# Binder edits against a Petromyces alliaceus ankyrin repeat protein

This site poses a mixed chemical problem: a binder has to cover aliphatic side chains and a tryptophan on the target's helices while accommodating nearby charges and exposed backbone. The target was an ankyrin repeat-containing domain protein from Petromyces alliaceus, possibly a single domain of it, and the binder was a 93-residue minibinder. Every structure and binding outcome here was computed, and nothing was measured.

Target sequence: MRSLYLAAYNGHESTVRLLLGHGATIGTEWRCLKDIGRSGNSGIIMAFVEACSSITDETHRKWALENLWGDM

Starting binder: SEELALELSGLSGSVLRAVQRFIRVNSSMLQEIRSNPRRQTPSQIRLFKEFNRRSYRRFHRRHARYMSRSTRRALERVAEEIDAEFEALEEAS

Predicted starting complex, target first:
């Protein structure tokens, strides 16, 4: 499991934002994205909304956001 | 609101938990933006507003058939109020 998602699962918002700011990317880990959306941690969800919305590939961006908001 | 509280008392456990999560997440986002007004740009607030709208559409699609008409109306008003708060924050930012 990537450090980005481990920090998110542990509720470490500052670490999540640090990793995203240093180039950590949203990959294909759809279950991880769904789990973050379900977590109810608004600060971490906000960080992931920002990161997912910055994905340049339209298909990947839409897919990531749908997994993030799909189970809220 | 009093109306929403009455409607929630009649919901099943899984639908109730989903409603509470939707309200909690979006209310907490609004609170974070209000508490740190310089942290968020208008473009970021717009992203969170759109996230709220899409979250509500998915929630409604999944759960609406298990709710009374009055419960659905009450939730729609709450979703509209949350959306209006995001709009106001976007304009003020």
């Amino acid at each position: 499991m990537r450090s980005l998602y481990l920090a998110a699962y542990n509720g470490h918002e500052s670490t999540v934002r640090l990793l995203l700011g240093h180039g950590a990317t949203i990959g294909t880990e759809w279950r991880c994205l769904k789990d973050i959306g379900r977590s109810g941690n608004s600060g971490i969800i906000m960080a992931f909304v920002e990161a997912c919305s910055s994905i340049t590939d339209e298909t990947h961006r839409k897919w990531a956001l749908e997994n993030l908001w799909g189970d809220m | 609101s009093e109306e929403l509280a009455l409607e929630l008392s009649g919901l099943s456990g899984s639908v109730l938990r989903a409603v509470q999560r939707f309200i909690r997440v979006n209310s907490s986002m609004l609170q974070e933006i209000r508490s740190n007004p310089r942290r968020q740009t208008p473009s970021q607030i717009r992203l969170f507003k759109e996230f709220n709208r899409r979250s509500y559409r998915r929630f409604h699609r999944r759960h609406a058939r298990y709710m009374s008409r009055s419960t659905r109306r009450a939730l729609e008003r709450v979703a509209e109020e949350i959306d209006a708060e995001f709009e106001a924050l976007e304009e003020a930012s």

Each candidate was built on, and compared with, the best design so far, called the current lead. All edits were in the binder.

## The central patch and its rim

Taken on its own, F51L in helix 3 appeared to disfavor predicted binding strongly. F51 had nestled among target I45, V49, L68, W69 and M72, whereas the variant could not be placed reliably. Leucine is also hydrophobic, but may have lacked the reach and flat face to span this patch.

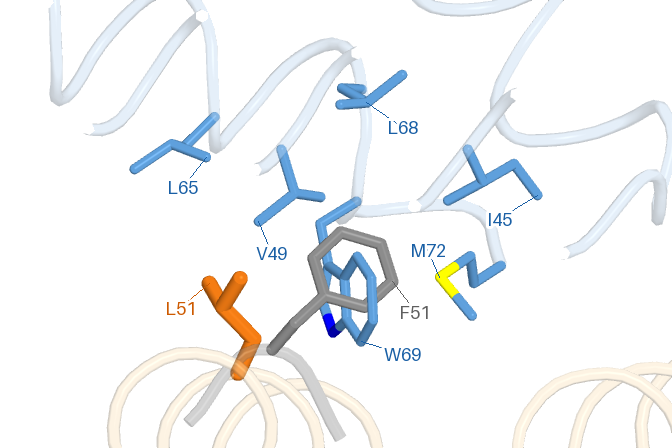
F51L near target I45, V49, L68, W69 and M72, with the old side chain gray, the new one orange and target residues blue. Dashes in these pictures mark polar contacts in a single prediction; some don't hold up in repeat predictions, and the text doesn't count them.

The I33N variant, edited in helix 2, was a drop, predicted to bind worse. Both side chains only grazed target M46, and binder Q40 even gained a hydrogen bond to target E50. The contacts did not explain the loss.

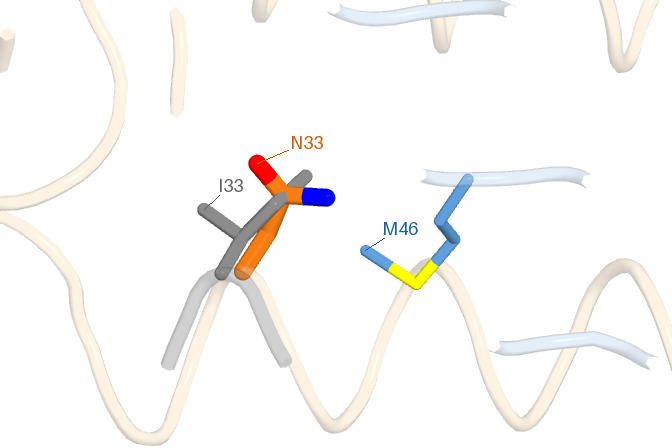
I33N near target M46, with the old binder overlaid on the new pose.

The short version for E32S with F48E: likely much worse binding. No dependable pose emerged. E32, in helix 2, had touched target M46 close to target E13, while F48, in helix 3, had covered target M46, V49 and E50. Putting a carboxylate against that partly oily, partly acidic surface was a plausible cause, though the edits were not separated.

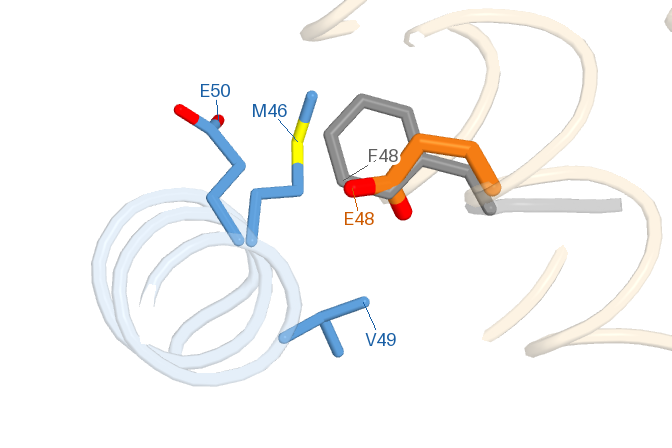
F48E near target M46, V49 and E50, with the variant overlaid on the earlier pose.

By the model's reckoning, R21H in helix 2 with F51Y and F59L in helix 3 made a far stronger binder, and all three were carried forward. In a shifted pose, Y51 lay against target I45 and W69 and hydrogen-bonded to the target's G37 backbone. R21 had rested on target R38 and M72, while H21 only brushed target residues 38 to 40. Position 59 had no consistent contact either way. A ring with an added hydroxyl may have suited a patch edged by backbone, but no edit could be credited alone.

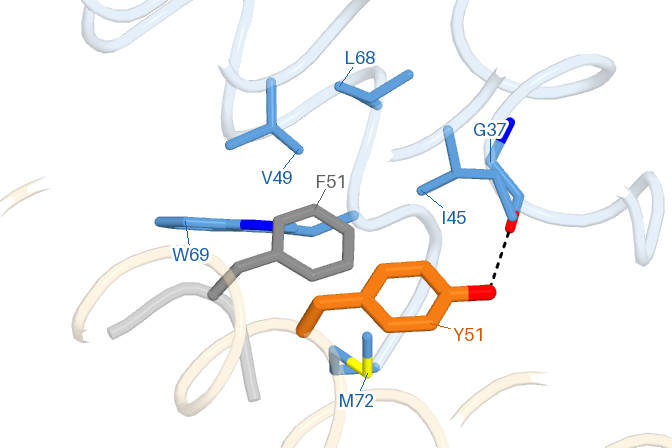
F51Y near target G37, I45, V49, L68, W69 and M72.

With Y51M applied, binding was expected to fall sharply. The model found no trustworthy pose once the ring against target I45 and W69 and the hydroxyl bonded to target G37 were gone. Since phenylalanine had supported a pose without a hydroxyl, and leucine had not, the ring was probably the key feature.

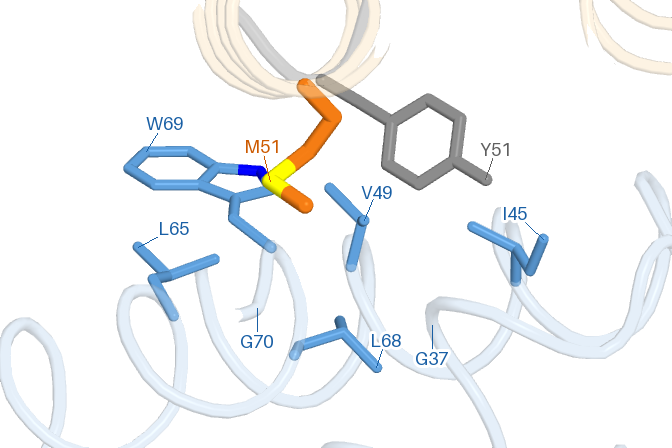
Y51M near target G37, I45, V49, L68 and W69, with the variant overlaid on the earlier pose.

## Helix 2 and the neighboring face of helix 3

Taken on its own, V25I appeared to favor binding in the prediction, and it joined the current lead. Isoleucine kept valine's contacts with target G40 and S42 and also reached target I45. The pose shifted: binder A18 met target M72, and H21 gained target W69 and a hydrogen bond to the target's G37 backbone, although L47 lost several contacts. One extra carbon may have filled a gap and reseated helix 2.

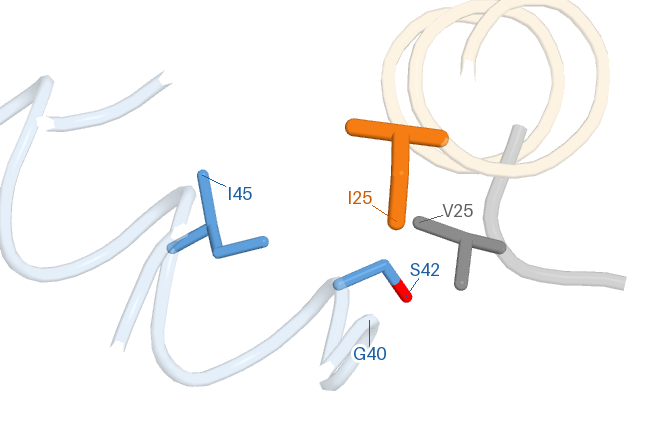
V25I near target G40, S42 and I45.

The H21Y variant was a drop, with weaker predicted binding. Tyrosine kept the hydrogen bond to target G37 and the contact with target M72, but exchanged target R38 and W69 for G40. Binder F22 also came away from W69, suggesting that the larger ring fitted less well beside the tryptophan.

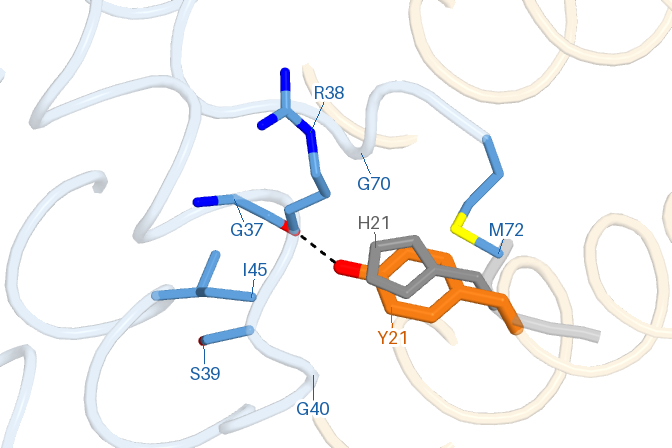
H21Y near target G37, R38, G40 and M72.

The short version for loop edit R39A with L47S and F48L in helix 3: likely much worse binding. A39 removed a positive charge near target R17. S47 swapped leucine's packing against target C52 and S53 for hydrogen bonds to target S53 and W69, and L48 kept target M46 and V49 but lost E50. The pose moved, and binder H21 lost its hydrogen bond. The new polar contacts apparently did not compensate, though no single edit could be blamed.

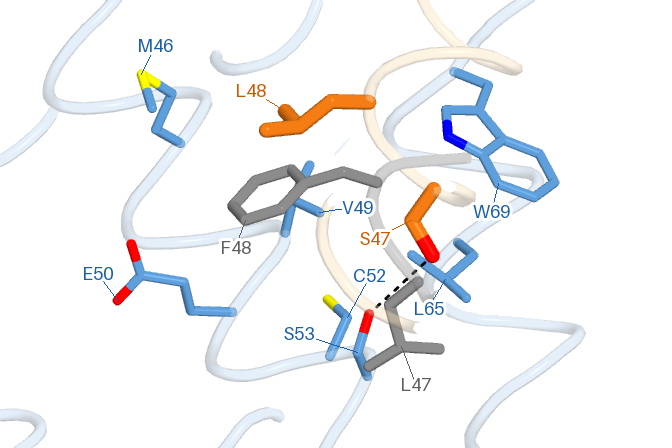
L47S and F48L near target M46, V49, E50, C52, S53 and W69.

By the model's reckoning, A18R in helix 2 made a far weaker binder than the current lead. Alanine had sat against target M72, while arginine found no lasting partner. The pose shifted, and binder H21 lost target G37, W69 and M72. A long, charged side chain probably could not fit this close approach.

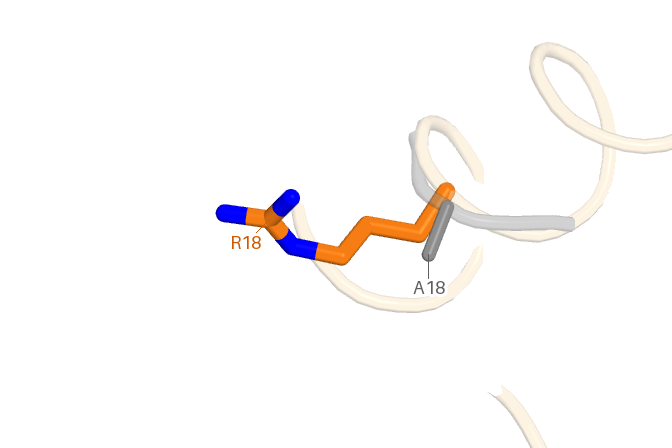
A18R, with the old binder overlaid on the new pose and no target residue near enough to draw.

With Y51I and R54W applied to helix 3, binding was expected to fall steeply. No credible pose remained. In the current lead, Y51 had contacted target I45, V49, L68 and W69, its hydrogen bond now going to the L68 backbone. R54 had lain against target K62 and formed a salt bridge with target E66. The result matched earlier removals of the ring at 51, but the bulky tryptophan may have contributed.

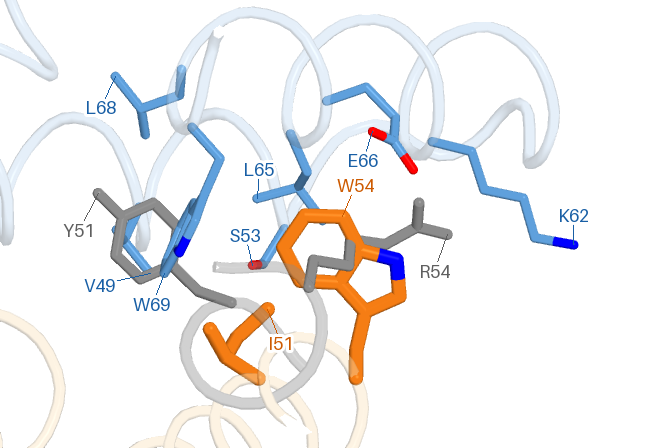
Y51I and R54W near target V49, K62, E66, L68 and W69.

## Around target M46 and the binder loop

Taken together, F22I and E32K in helix 2 appeared to disfavor predicted binding. K32 kept target M46 and added target S42 and G43, but I22 lost phenylalanine's contact with target W69, and binder H21 left W69 too. Uncovering the tryptophan may have outweighed the gains.

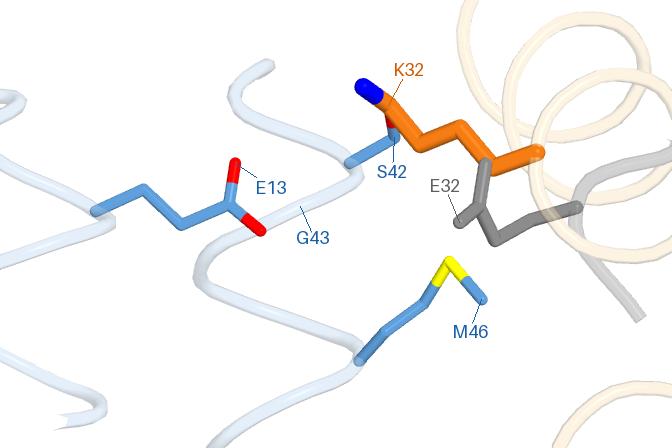
E32K near target E13, S42, G43 and M46.

The E32Y variant was a drop, predicted to bind far worse. Tyrosine touched target M46 just as glutamate had, so the local contacts offered no explanation. Farther along helix 2, binder A18 lost target M72 and H21 lost target G37 and W69, hinting that the ring disturbed how the helix sat.

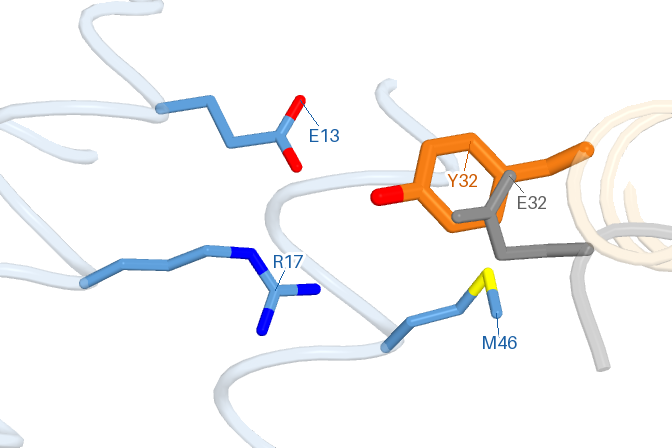
E32Y near target E13, R17 and M46.

The short version for F22Y, R39I and E50R: likely much worse binding. The complex could not be modelled with confidence. Binder F22 in helix 2 had touched target W69, R39 in the loop had been near target R17, and E50 in helix 3 had leaned on target L65. Any benefit from removing the charge repulsion at 39 was hidden, and the cause of the loss remained unresolved.

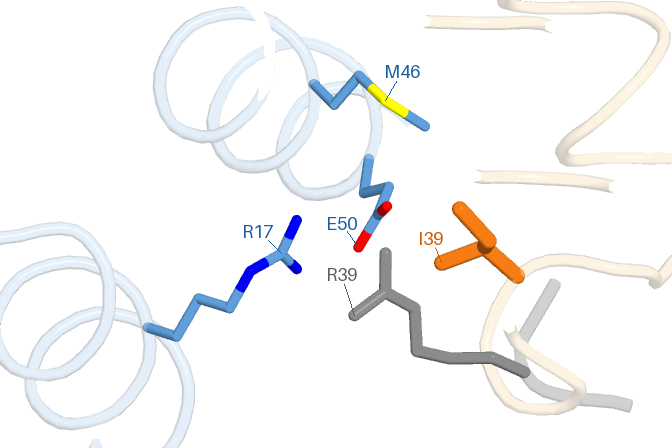
R39I near target R17, M46 and E50, with the variant overlaid on the earlier pose.

By the model's reckoning, Q40Y in the loop with L47A in helix 3 made a stronger binder, and both entered the current lead. Y40 gave up glutamine's hydrogen bond to target E50 and lay across target M46 and E50. A47 kept target S53 but released C52, and binder R24 gained target G40. Covering the methionine with a ring may have helped, as may trimming position 47; neither was tested alone.

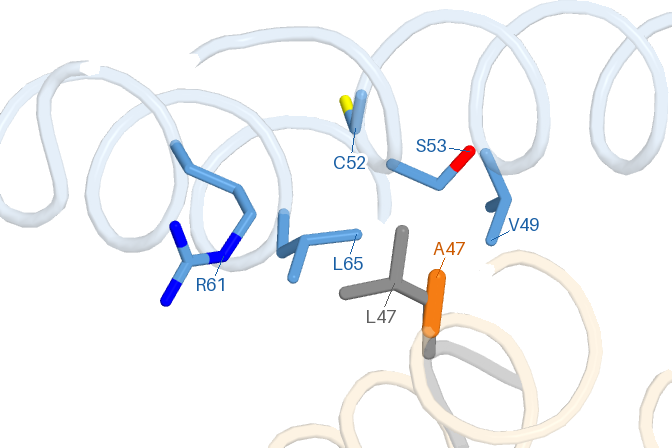
L47A near target V49, C52, S53 and L65.

## The charged edge and the target's C-terminus

With A18V in helix 2 and R54G and R58N in helix 3, binding was expected to stay about flat, so the current lead stood. V18 still touched target M72. Both arginines' salt bridges to target E66 disappeared, as did R58's to target D71. G54 only skimmed target W69, while N58 contacted it and hydrogen-bonded to the target's M72 backbone. The salt bridges seemed replaceable, perhaps because exposed charges are already well solvated.

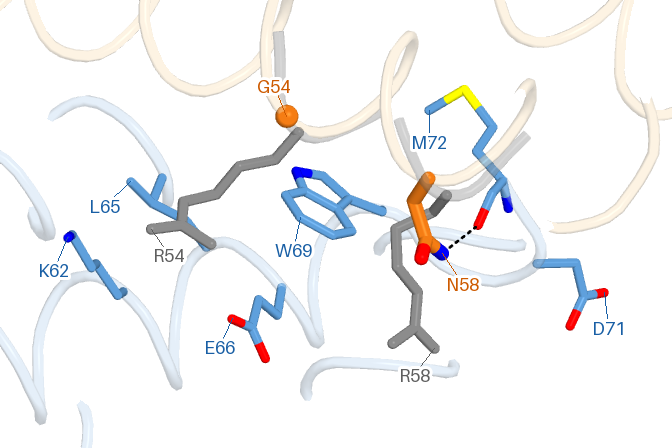
R58N and R54G near target K62, E66, W69, D71 and M72.

Taken together, H21K, R54I and R58K appeared binding-neutral in the prediction and were not kept. K21 retained histidine's contacts with target G37, W69 and M72 and added a hydrogen bond to the W69 backbone. I54 lay against target L65 and E66, no longer setting a positive charge beside target K62, and K58 against target E66 and W69. The salt bridges again vanished at no net cost, although gains and losses could have cancelled.

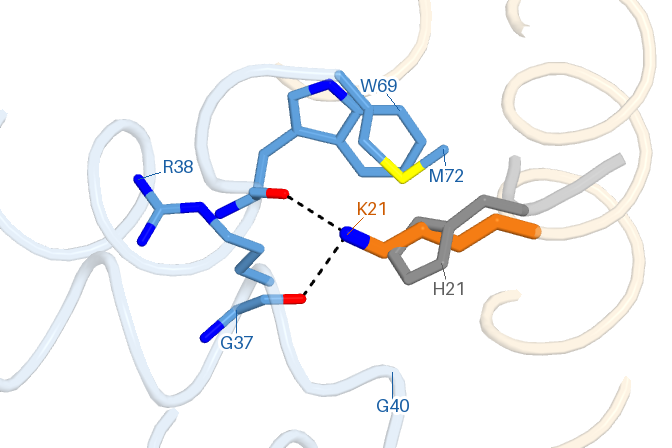
H21K near target G37, R38, G40, W69 and M72.

## What the target wants

The best design carried R21H, V25I, Q40Y, L47A, F51Y and F59L. It had a confidently modelled interface and was predicted to bind far better than the start.

Final binder: SEELALELSGLSGSVLRAVQHFIRINSSMLQEIRSNPRRYTPSQIRAFKEYNRRSYRRLHRRHARYMSRSTRRALERVAEEIDAEFEALEEAS

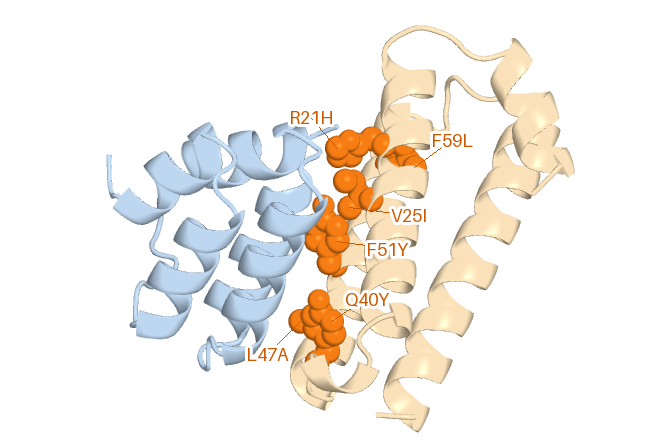
The final complex, with the target pale blue, the binder pale orange and side chains that differ from the start as orange spheres.

The predictions favored an aromatic ring at binder position 51, against target I45, V49, L68 and W69, with tyrosine also able to reach backbone. On helix 2 they favored a small residue at 18 beside target M72, isoleucine over valine at 25, and a hydrogen-bond donor at 21 that could touch both target G37 and W69, as histidine and lysine did.

With less certainty, because these positions changed only in combination, they favored rings at 22 against target W69 and at 40 and 48 over target M46 and E50, with alanine at 47. Positions 54 and 58 tolerated several side chains and did not appear to need salt bridges.

The predictions argued against non-aromatic residues at 51, arginine at 18, tyrosine at 21 or 32, asparagine at 33 and, more tentatively, an acid at 48.